Side-chain swaps in a nanobody against a DUF4258 protein

The target is a DUF4258 domain-containing protein from Gemmatimonadota.

Target sequence: MCRVWVPGKPPGHQAKARSCSNIERSAPAGSWIVERPGRDRRVVHVRVVDERRPGVVVRMRVYELRDGKLIREG

Starting nanobody, numbered sequentially along the chain: QVQLQESGGGLVQPGGSLRLSCAASGSFSSVFLSGWYRQAPGKQREPVAISINPDLIYYAEPVKGRFTISRDNAQNKVYLQMNSLKPEDTAVYYCWLYLLEDGGPSWGQGTQVTVSS

The two are predicted to dock like this:
């Protein structure tokens, strides 16, 4: 399951969680794509979408779920 | 199951500073998205600062450079340092917390910030 979060929108206007398949194609510029990978439930993956180009992922972050620590950048 | 308690609001003159605190308690897996929204009289609740700890932070344009969000994960607290306050910053400020596995966001009750000469 993936969730696209647009930080400039109110929480009631955020998209619901959905399948991660092709999710980048619907991700607005400046959004964060949040995923709990099935292969490792201890982490959260966040793909950062470019501020100007919808659907263009420019970096990835991996956080430890237990304490929120950033453990990997891509 | 998460309870949020804001503090630090009040009346301040233009140019002044306030620090808002939000203490989170209860049973939860981990804090993931955290932040502050505000609502001025007659307006809709709007985002102020939103963070994925430690390094992904959004600030609304009117507050960039003046407000700083921070978080103490060991104590489950979220802070908002507000500097160079302006009358247009007058609003009820709400702490907000989203736990990825726990079924949605939690809100605090709000704390009033009033900036007036």
């Amino acid at each position: 399951m993936c969730r696209v979060w647009v930080p400039g929108k109110p929480p009631g206007h955020q998209a619901k969680a959905r399948s991660c398949s092709n999710i980048e194609r619907s991700a607005p510029a400046g959004s964060w794509i949040v995923e709990r990978p099935g292969r490792d439930r201890r982490v959260v993956h966040v793909r950062v979408v470019d501020e100007r180009r919808p659907g263009v992922v420019v970096r990835m972050r991996v956080y430890e779920l237990r304490d929120g620590k950033l453990i990997r950048e891509g | 199951q998460v309870q949020l308690q804001e503090s630090g609001g009040g009346l301040v003159q233009p140019g002044g500073s306030l620090r808002l605190s939000c203490a989170a308690s209860g049973s939860f897996s981990s804090v993931f998205l955290s932040g502050w929204y505000r609502q001025a009289p007659g307006k809709q609740r709007e985002p102020v600062a939103i963070s994925i700890n430690p390094d992904l932070i959004y600030y609304a344009e009117p507050v960039k450079g003046r407000f700083t969000i921070s978080r103490d994960n060991a104590q489950n607290k979220v802070y908002l340092q507000m500097n160079s306050l302006k009358p247009e910053d007058t609003a009820v400020y709400y702490c907000w917390l989203y736990l990825l596995e726990d079924g949605g966001p939690s809100w605090g009750q709000g704390t009033q910030v009033t900036v007036s000469s």

Nothing here is measured: the structures and the effects on binding are all computed predictions.

The first step, Ser29Gly/Ser30Arg/Phe32Met/Leu56Arg, is predicted to weaken binding greatly against the parent, meaning the best design so far. In the parent, Phe32 in CDR1 and Leu56 in CDR2 cover a strand surface formed by target Val34, Val44, Val46 and Val48, while Ser30 hydrogen-bonds to the backbone of target Leu65. The variant cannot be placed reliably. A charged arginine probably suits the valines poorly, but its effect is not isolated.

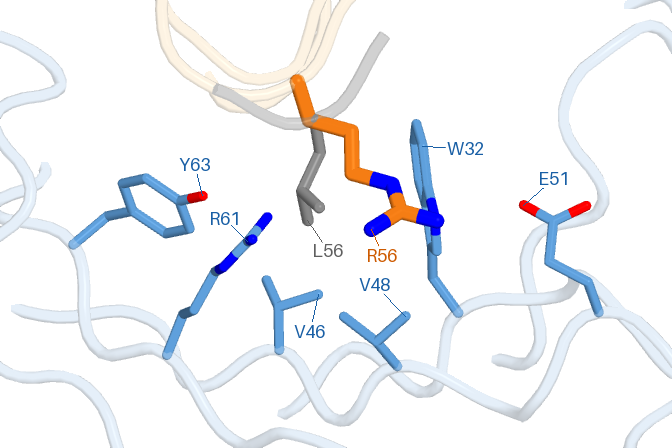
Leu56Arg beside target Val46 and Val48, with the old side chain gray, the new one orange and target residues blue. These views use one predicted model apiece and draw its polar contacts as dashes; the text goes by what most predictions agree on, which may be fewer bonds.

Next is Phe32Ser/Tyr58Leu/Trp96Tyr/Leu100Phe, which gives a far looser predicted binder than the parent. No dependable complex emerges. The swaps remove or shrink rings that lie on the target's valines (binder position 32), its Pro7, Gly8 and Trp32 (position 58), and its Trp5 and Pro11 (position 96), so lost hydrophobic coverage is a plausible cause.

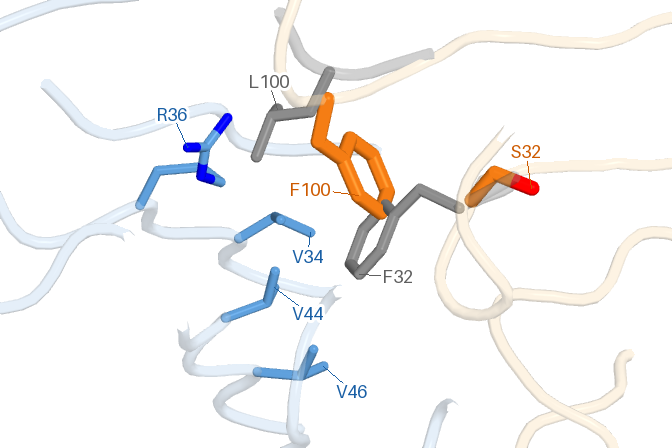
Leu100Phe and Phe32Ser near target Val34, Arg36, Val44 and Val46.

Carrying Leu33Ile/Glu101Asp, the binder forms a predicted interaction about as strong as the parent's. Ile33 keeps target Trp5 but loses Trp32, and the shorter Asp101 still makes the salt bridge to target Arg36. These conservative swaps seem tolerated, but they are not kept.

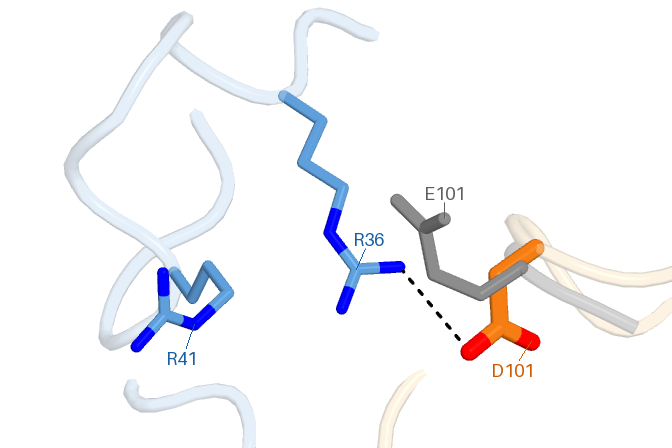
Glu101Asp with target Arg36 and Arg41.

With Phe32Lys/Asp55Tyr, the modelled complex appears far less stable than the parent. Lys32 puts a charge where a ring met the target's valines, and Tyr55 removes the carboxylate that pairs with target Arg61 and hydrogen-bonds to Tyr63. Either could explain why the binder finds no convincing position.

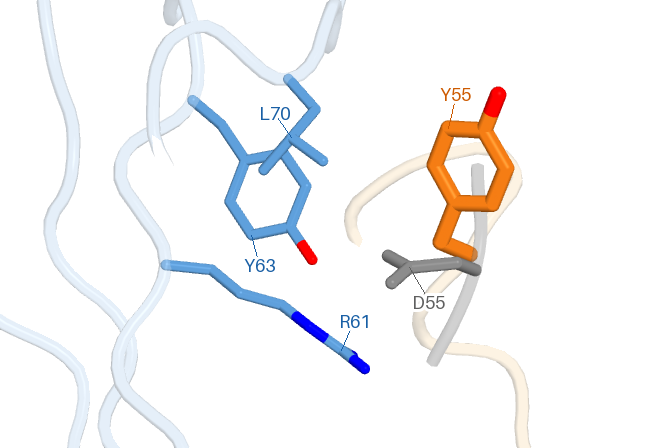
Asp55Tyr with target Arg61 and Tyr63.

Phe32Tyr/Glu101Ser is predicted to leave binding about unchanged. Tyr32 has no consistent contact, and Ser101 touches target Arg36 without a salt bridge. Binder Asn73 also loses its hydrogen bond to target Asp67, but Ser29 and Ser30 gain contacts along the target's Leu65 and Arg66 loop, which may compensate. The starting design remains the parent.

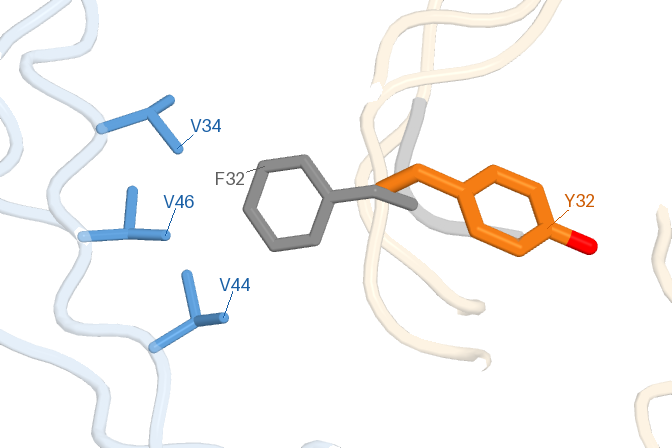
Phe32Tyr with target Val34, Val44 and Val46.

Val31Leu/Asn53Ser/Leu56Ile/Tyr58Trp yields a tighter predicted binder than the parent. Ser53 trades a hydrogen bond to the backbone of target Gly68 for packing and a hydrogen bond with Tyr63. Ile56 keeps target Val46 and Val48 and adds Trp32, Arg61 and Tyr63, while binder Asp55 gains a backbone hydrogen bond to target Arg59. Trp58 covers the same residues as the tyrosine, and Leu31 makes no lasting contact. A closer CDR2 fit is the likely reason, though no single swap can take the credit. All four pass into the new parent.

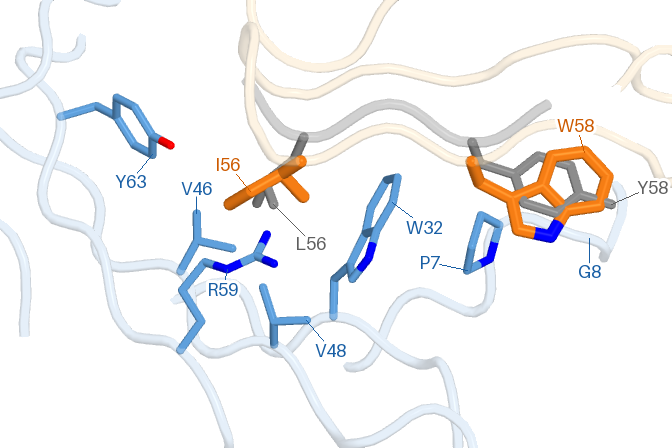
Leu56Ile and Tyr58Trp with target Pro7, Trp32, Val46, Val48 and Tyr63.

Carrying Leu33Met/Ile56Phe/Glu101Thr, the binder forms a weaker predicted interaction than this parent. Met33 keeps target Trp5 and Trp32, but Phe56 loses Arg61 and Tyr63, and Thr101 only grazes Arg36. Binder Asp55 also loses its hydrogen bonds to target Arg59 and Tyr63, which suggests that the bulky ring next door unsettles CDR2.

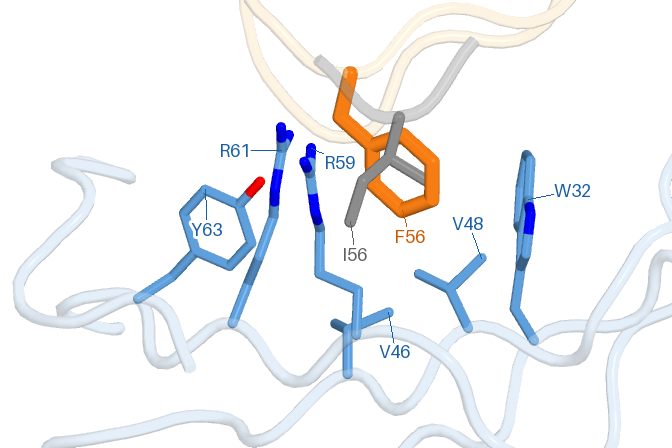
Ile56Phe among target Trp32, Val46, Val48, Arg61 and Tyr63.

With Phe32Tyr/Ser53Asn/Ile56Leu/Ile57Arg, the computed complex appears less stable than the parent. Reverting positions 53 and 56 gives up their contacts with target Tyr63, and binder Asp55 loses its backbone bond to target Arg59. Tyr32 again leaves the valines, while Arg57 stays peripheral. This supports a role for Ser53 and Ile56 in the earlier gain without proving it.

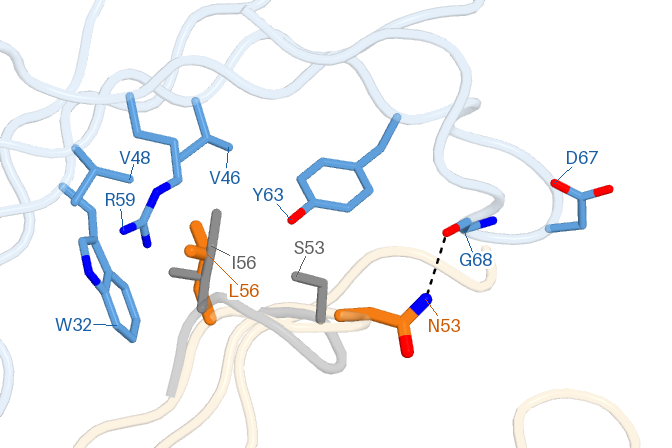
Ile56Leu and Ser53Asn with target Val46, Val48, Tyr63 and Gly68.

Asp55Leu/Ile57Val/Tyr98Val/Pro105Phe is predicted to weaken binding sharply. With no trustworthy arrangement to inspect, only the parent's contacts offer clues. Leucine cannot reproduce Asp55's side-chain bonds to target Arg61 and Tyr63, and valine is probably too small to replace Tyr98 across target Arg3 and Trp5.

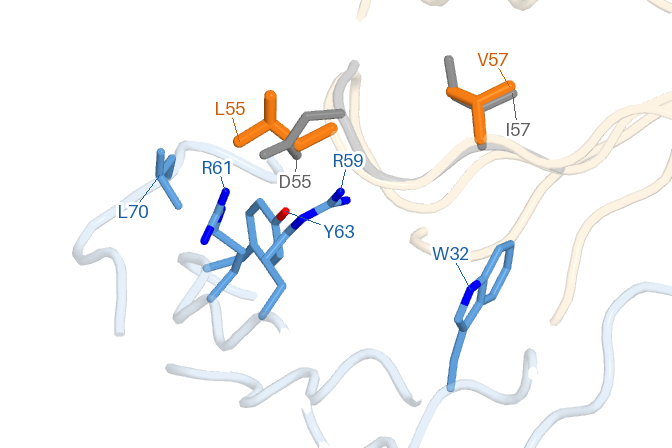
Asp55Leu and Ile57Val, laid onto the parent's pose, near target Trp32, Arg59, Arg61 and Tyr63.

The next step is Ile57Thr/Glu101Thr, and the result is a tighter predicted binder than the parent. Thr57, like the isoleucine, only brushes target Trp32. Thr101 gives up the salt bridge with target Arg36 and rests against Leu65. Elsewhere, binder Leu31 gains a main-chain hydrogen bond with target Leu65 and contact with Gly68, and binder Ile52 reaches target Val34. The gain may come from this resettling of the loops. Thr101 also appeared in a losing combination, so its value may depend on its surroundings. Both swaps are carried forward.

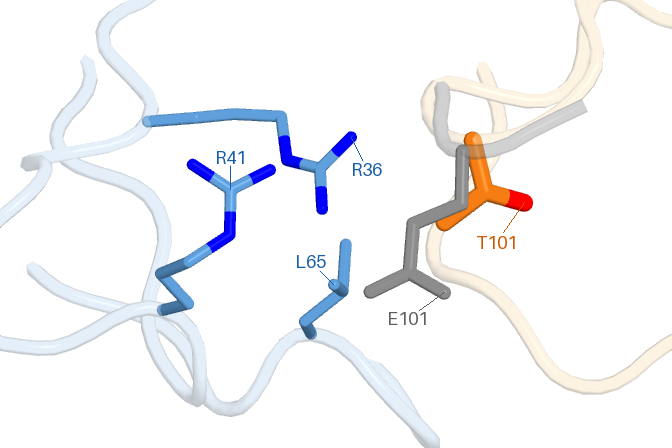
Glu101Thr with target Arg36, Arg41 and Leu65.

Carrying Ile52Leu/Tyr98Trp, the binder is expected to interact more weakly than the new parent. Leu52 shifts from target Trp32 and Val34 to Val46. Trp98 still covers target Arg3 and Trp5 but lacks the hydrogen bond to Arg3. Binder Leu31 and Asn73 lose their hydrogen bonds too, and Leu100 leaves target Val44, so the cost may be spread across the interface.

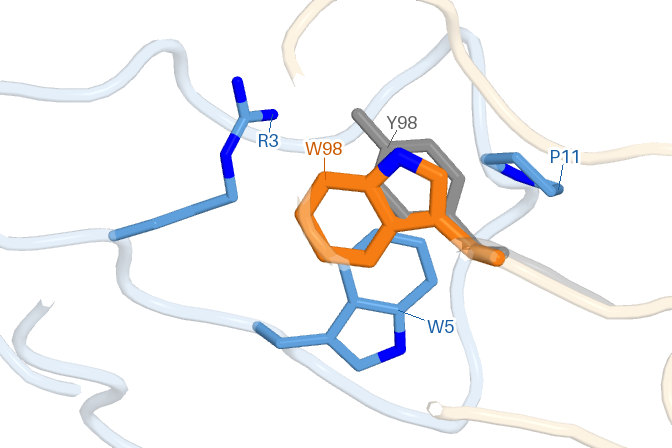
Tyr98Trp with target Arg3, Trp5 and Pro11.

With Leu31Gln/Ile52Pro/Trp58Gln/Tyr98Trp, the modelled complex appears much less stable than the parent, and its geometry is uncertain. Polar glutamines replace Leu31, which now sits among target Val44, Tyr63, Leu65 and Gly68, and Trp58, which covers target Pro7, Gly8 and Trp32. That probably sacrifices hydrophobic packing, and proline may also distort CDR2.

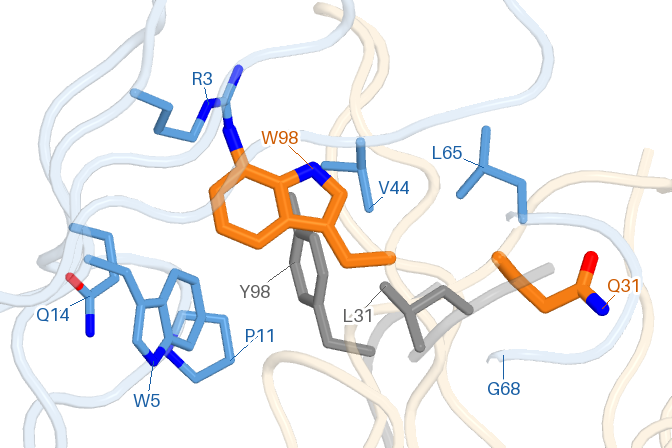
Tyr98Trp and Leu31Gln with target Arg3, Trp5, Val44 and Leu65.

Leu33Thr/Ser53Ala/Asp55Tyr is predicted to weaken binding severely, leaving no reliable binding mode. The swaps remove the CDR2 groups that hydrogen-bond to target Tyr63 and pair with Arg61, and they shorten the side chain lying on target Trp5 and Trp32. Suspicion again falls on losing Asp55, though it is not changed alone.

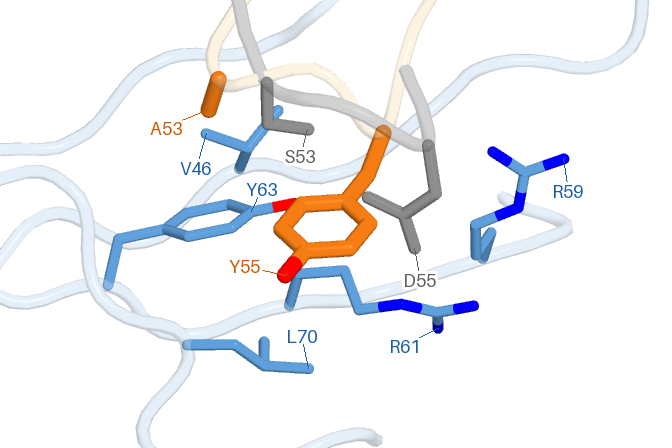
Asp55Tyr and Ser53Ala, laid onto the parent's pose, near target Arg59, Arg61 and Tyr63.

Ser53Ala/Leu100Tyr makes a looser predicted binder than the parent. Ala53 still touches target Tyr63 but has no hydroxyl to bond with it. Tyr100 leaves target Val34 and Val44 for Arg36, and binder Leu31 loses target Val44 and Tyr63. New contacts, including a salt bridge from binder Asp55 to target Arg59, apparently do not repay these losses.

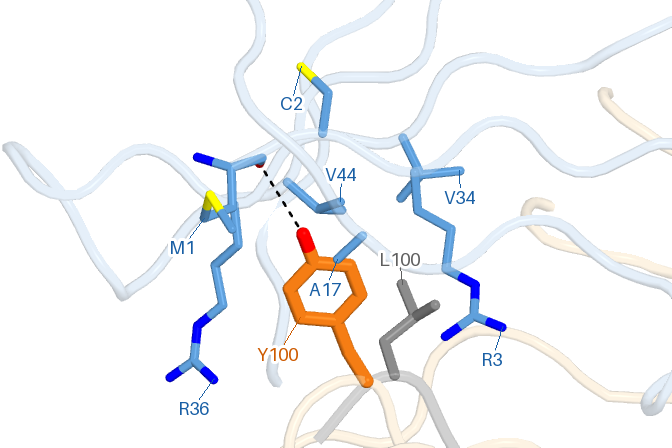
Leu100Tyr with target Arg3, Val34, Arg36 and Val44.

Carrying Ser29Leu/Leu31Ile/Thr101Asp, the binder forms a weaker computed interaction than the parent. Leu29 stays at the margin. Ile31 keeps much of the leucine's packing but loses target Gly68 and the main-chain bond to Leu65, while binder Ile52 and Ile56 lose target Val34 and Arg61, respectively. Asp101 leaves target Leu65 and restores the Arg36 salt bridge, which seems insufficient to offset the rest.

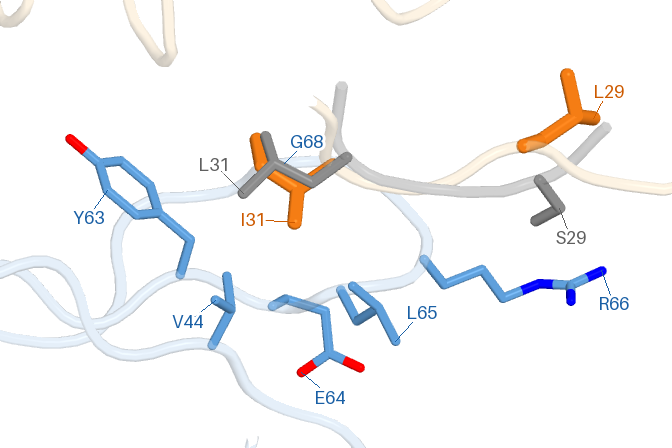
Leu31Ile and Ser29Leu with target Val44, Tyr63, Leu65, Arg66 and Gly68.

With Ile50Leu/Tyr98Phe/Pro105Leu, the predicted complex appears more stable than the parent. Each position keeps its target partners: Pro7 and Trp32 for Leu50, Arg3 and Trp5 for Phe98, and Pro11 for Leu105. Binder Ser30 adds packing against target Leu65. Phe98 cannot make the tyrosine's hydrogen bond to Arg3, so that bond looks dispensable, and its loss alone is a poor explanation for the earlier Trp98 results. The contacts do not clearly explain the gain, although a better nonpolar fit is possible. All three swaps are kept.

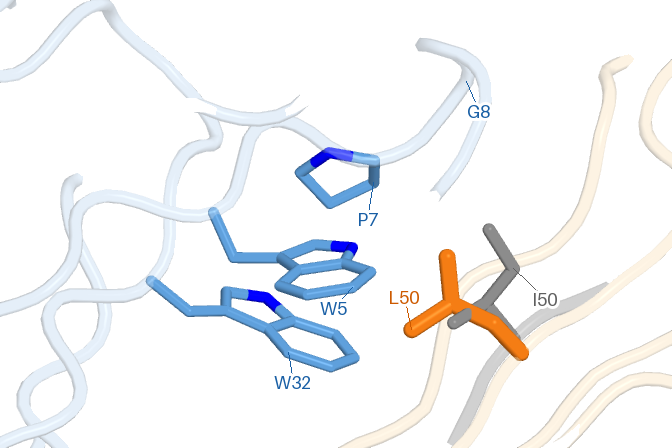
Ile50Leu with target Trp5, Pro7, Gly8 and Trp32.

This design is the best overall, predicted to bind far better than the start and modelled with a confident interface. It carries Val31Leu/Ile50Leu/Asn53Ser/Leu56Ile/Ile57Thr/Tyr58Trp/Tyr98Phe/Glu101Thr/Pro105Leu.

Final sequence: QVQLQESGGGLVQPGGSLRLSCAASGSFSSLFLSGWYRQAPGKQREPVALSISPDITWYAEPVKGRFTISRDNAQNKVYLQMNSLKPEDTAVYYCWLFLLTDGGLSWGQGTQVTVSS

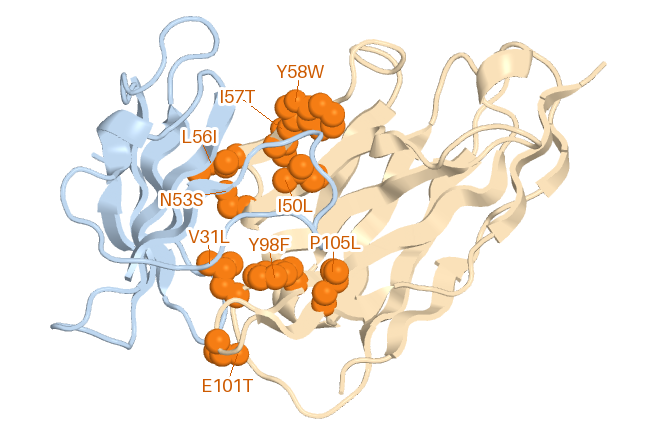
The whole final complex, with the target pale blue, the binder pale orange and side chains that differ from the start as orange spheres.

The predictions favor broad hydrophobic coverage of this target around a small polar anchor, with the caveat that every step changes several residues. The anchor is in CDR2: a small hydroxyl at binder position 53 for target Tyr63, and aspartate at 55 for target Arg59, Arg61 and Tyr63. Around it, binder Leu50, Ile52 and Ile56 supply aliphatic packing on target Trp32 and its neighbors, and Trp58 lays a large ring over target Pro7 and Gly8. Binder Leu33, Trp96, Phe98 and Leu105 cover the target's Trp5 and Pro11 region. Leucines at 31 and 100 and threonine at 101 suit the surface around target Val44 and Leu65, and a salt bridge to target Arg36 appears optional.

The predictions argue against replacing Asp55, since every variant without it fares far worse. They also disfavor combinations that put aromatic rings at 56 or 100, place charges against the target's valines, or strip the rings from 58 or 98. Binder position 32 can lose its contacts with little net cost, but every variant lacking an aromatic residue there is predicted to bind far more weakly.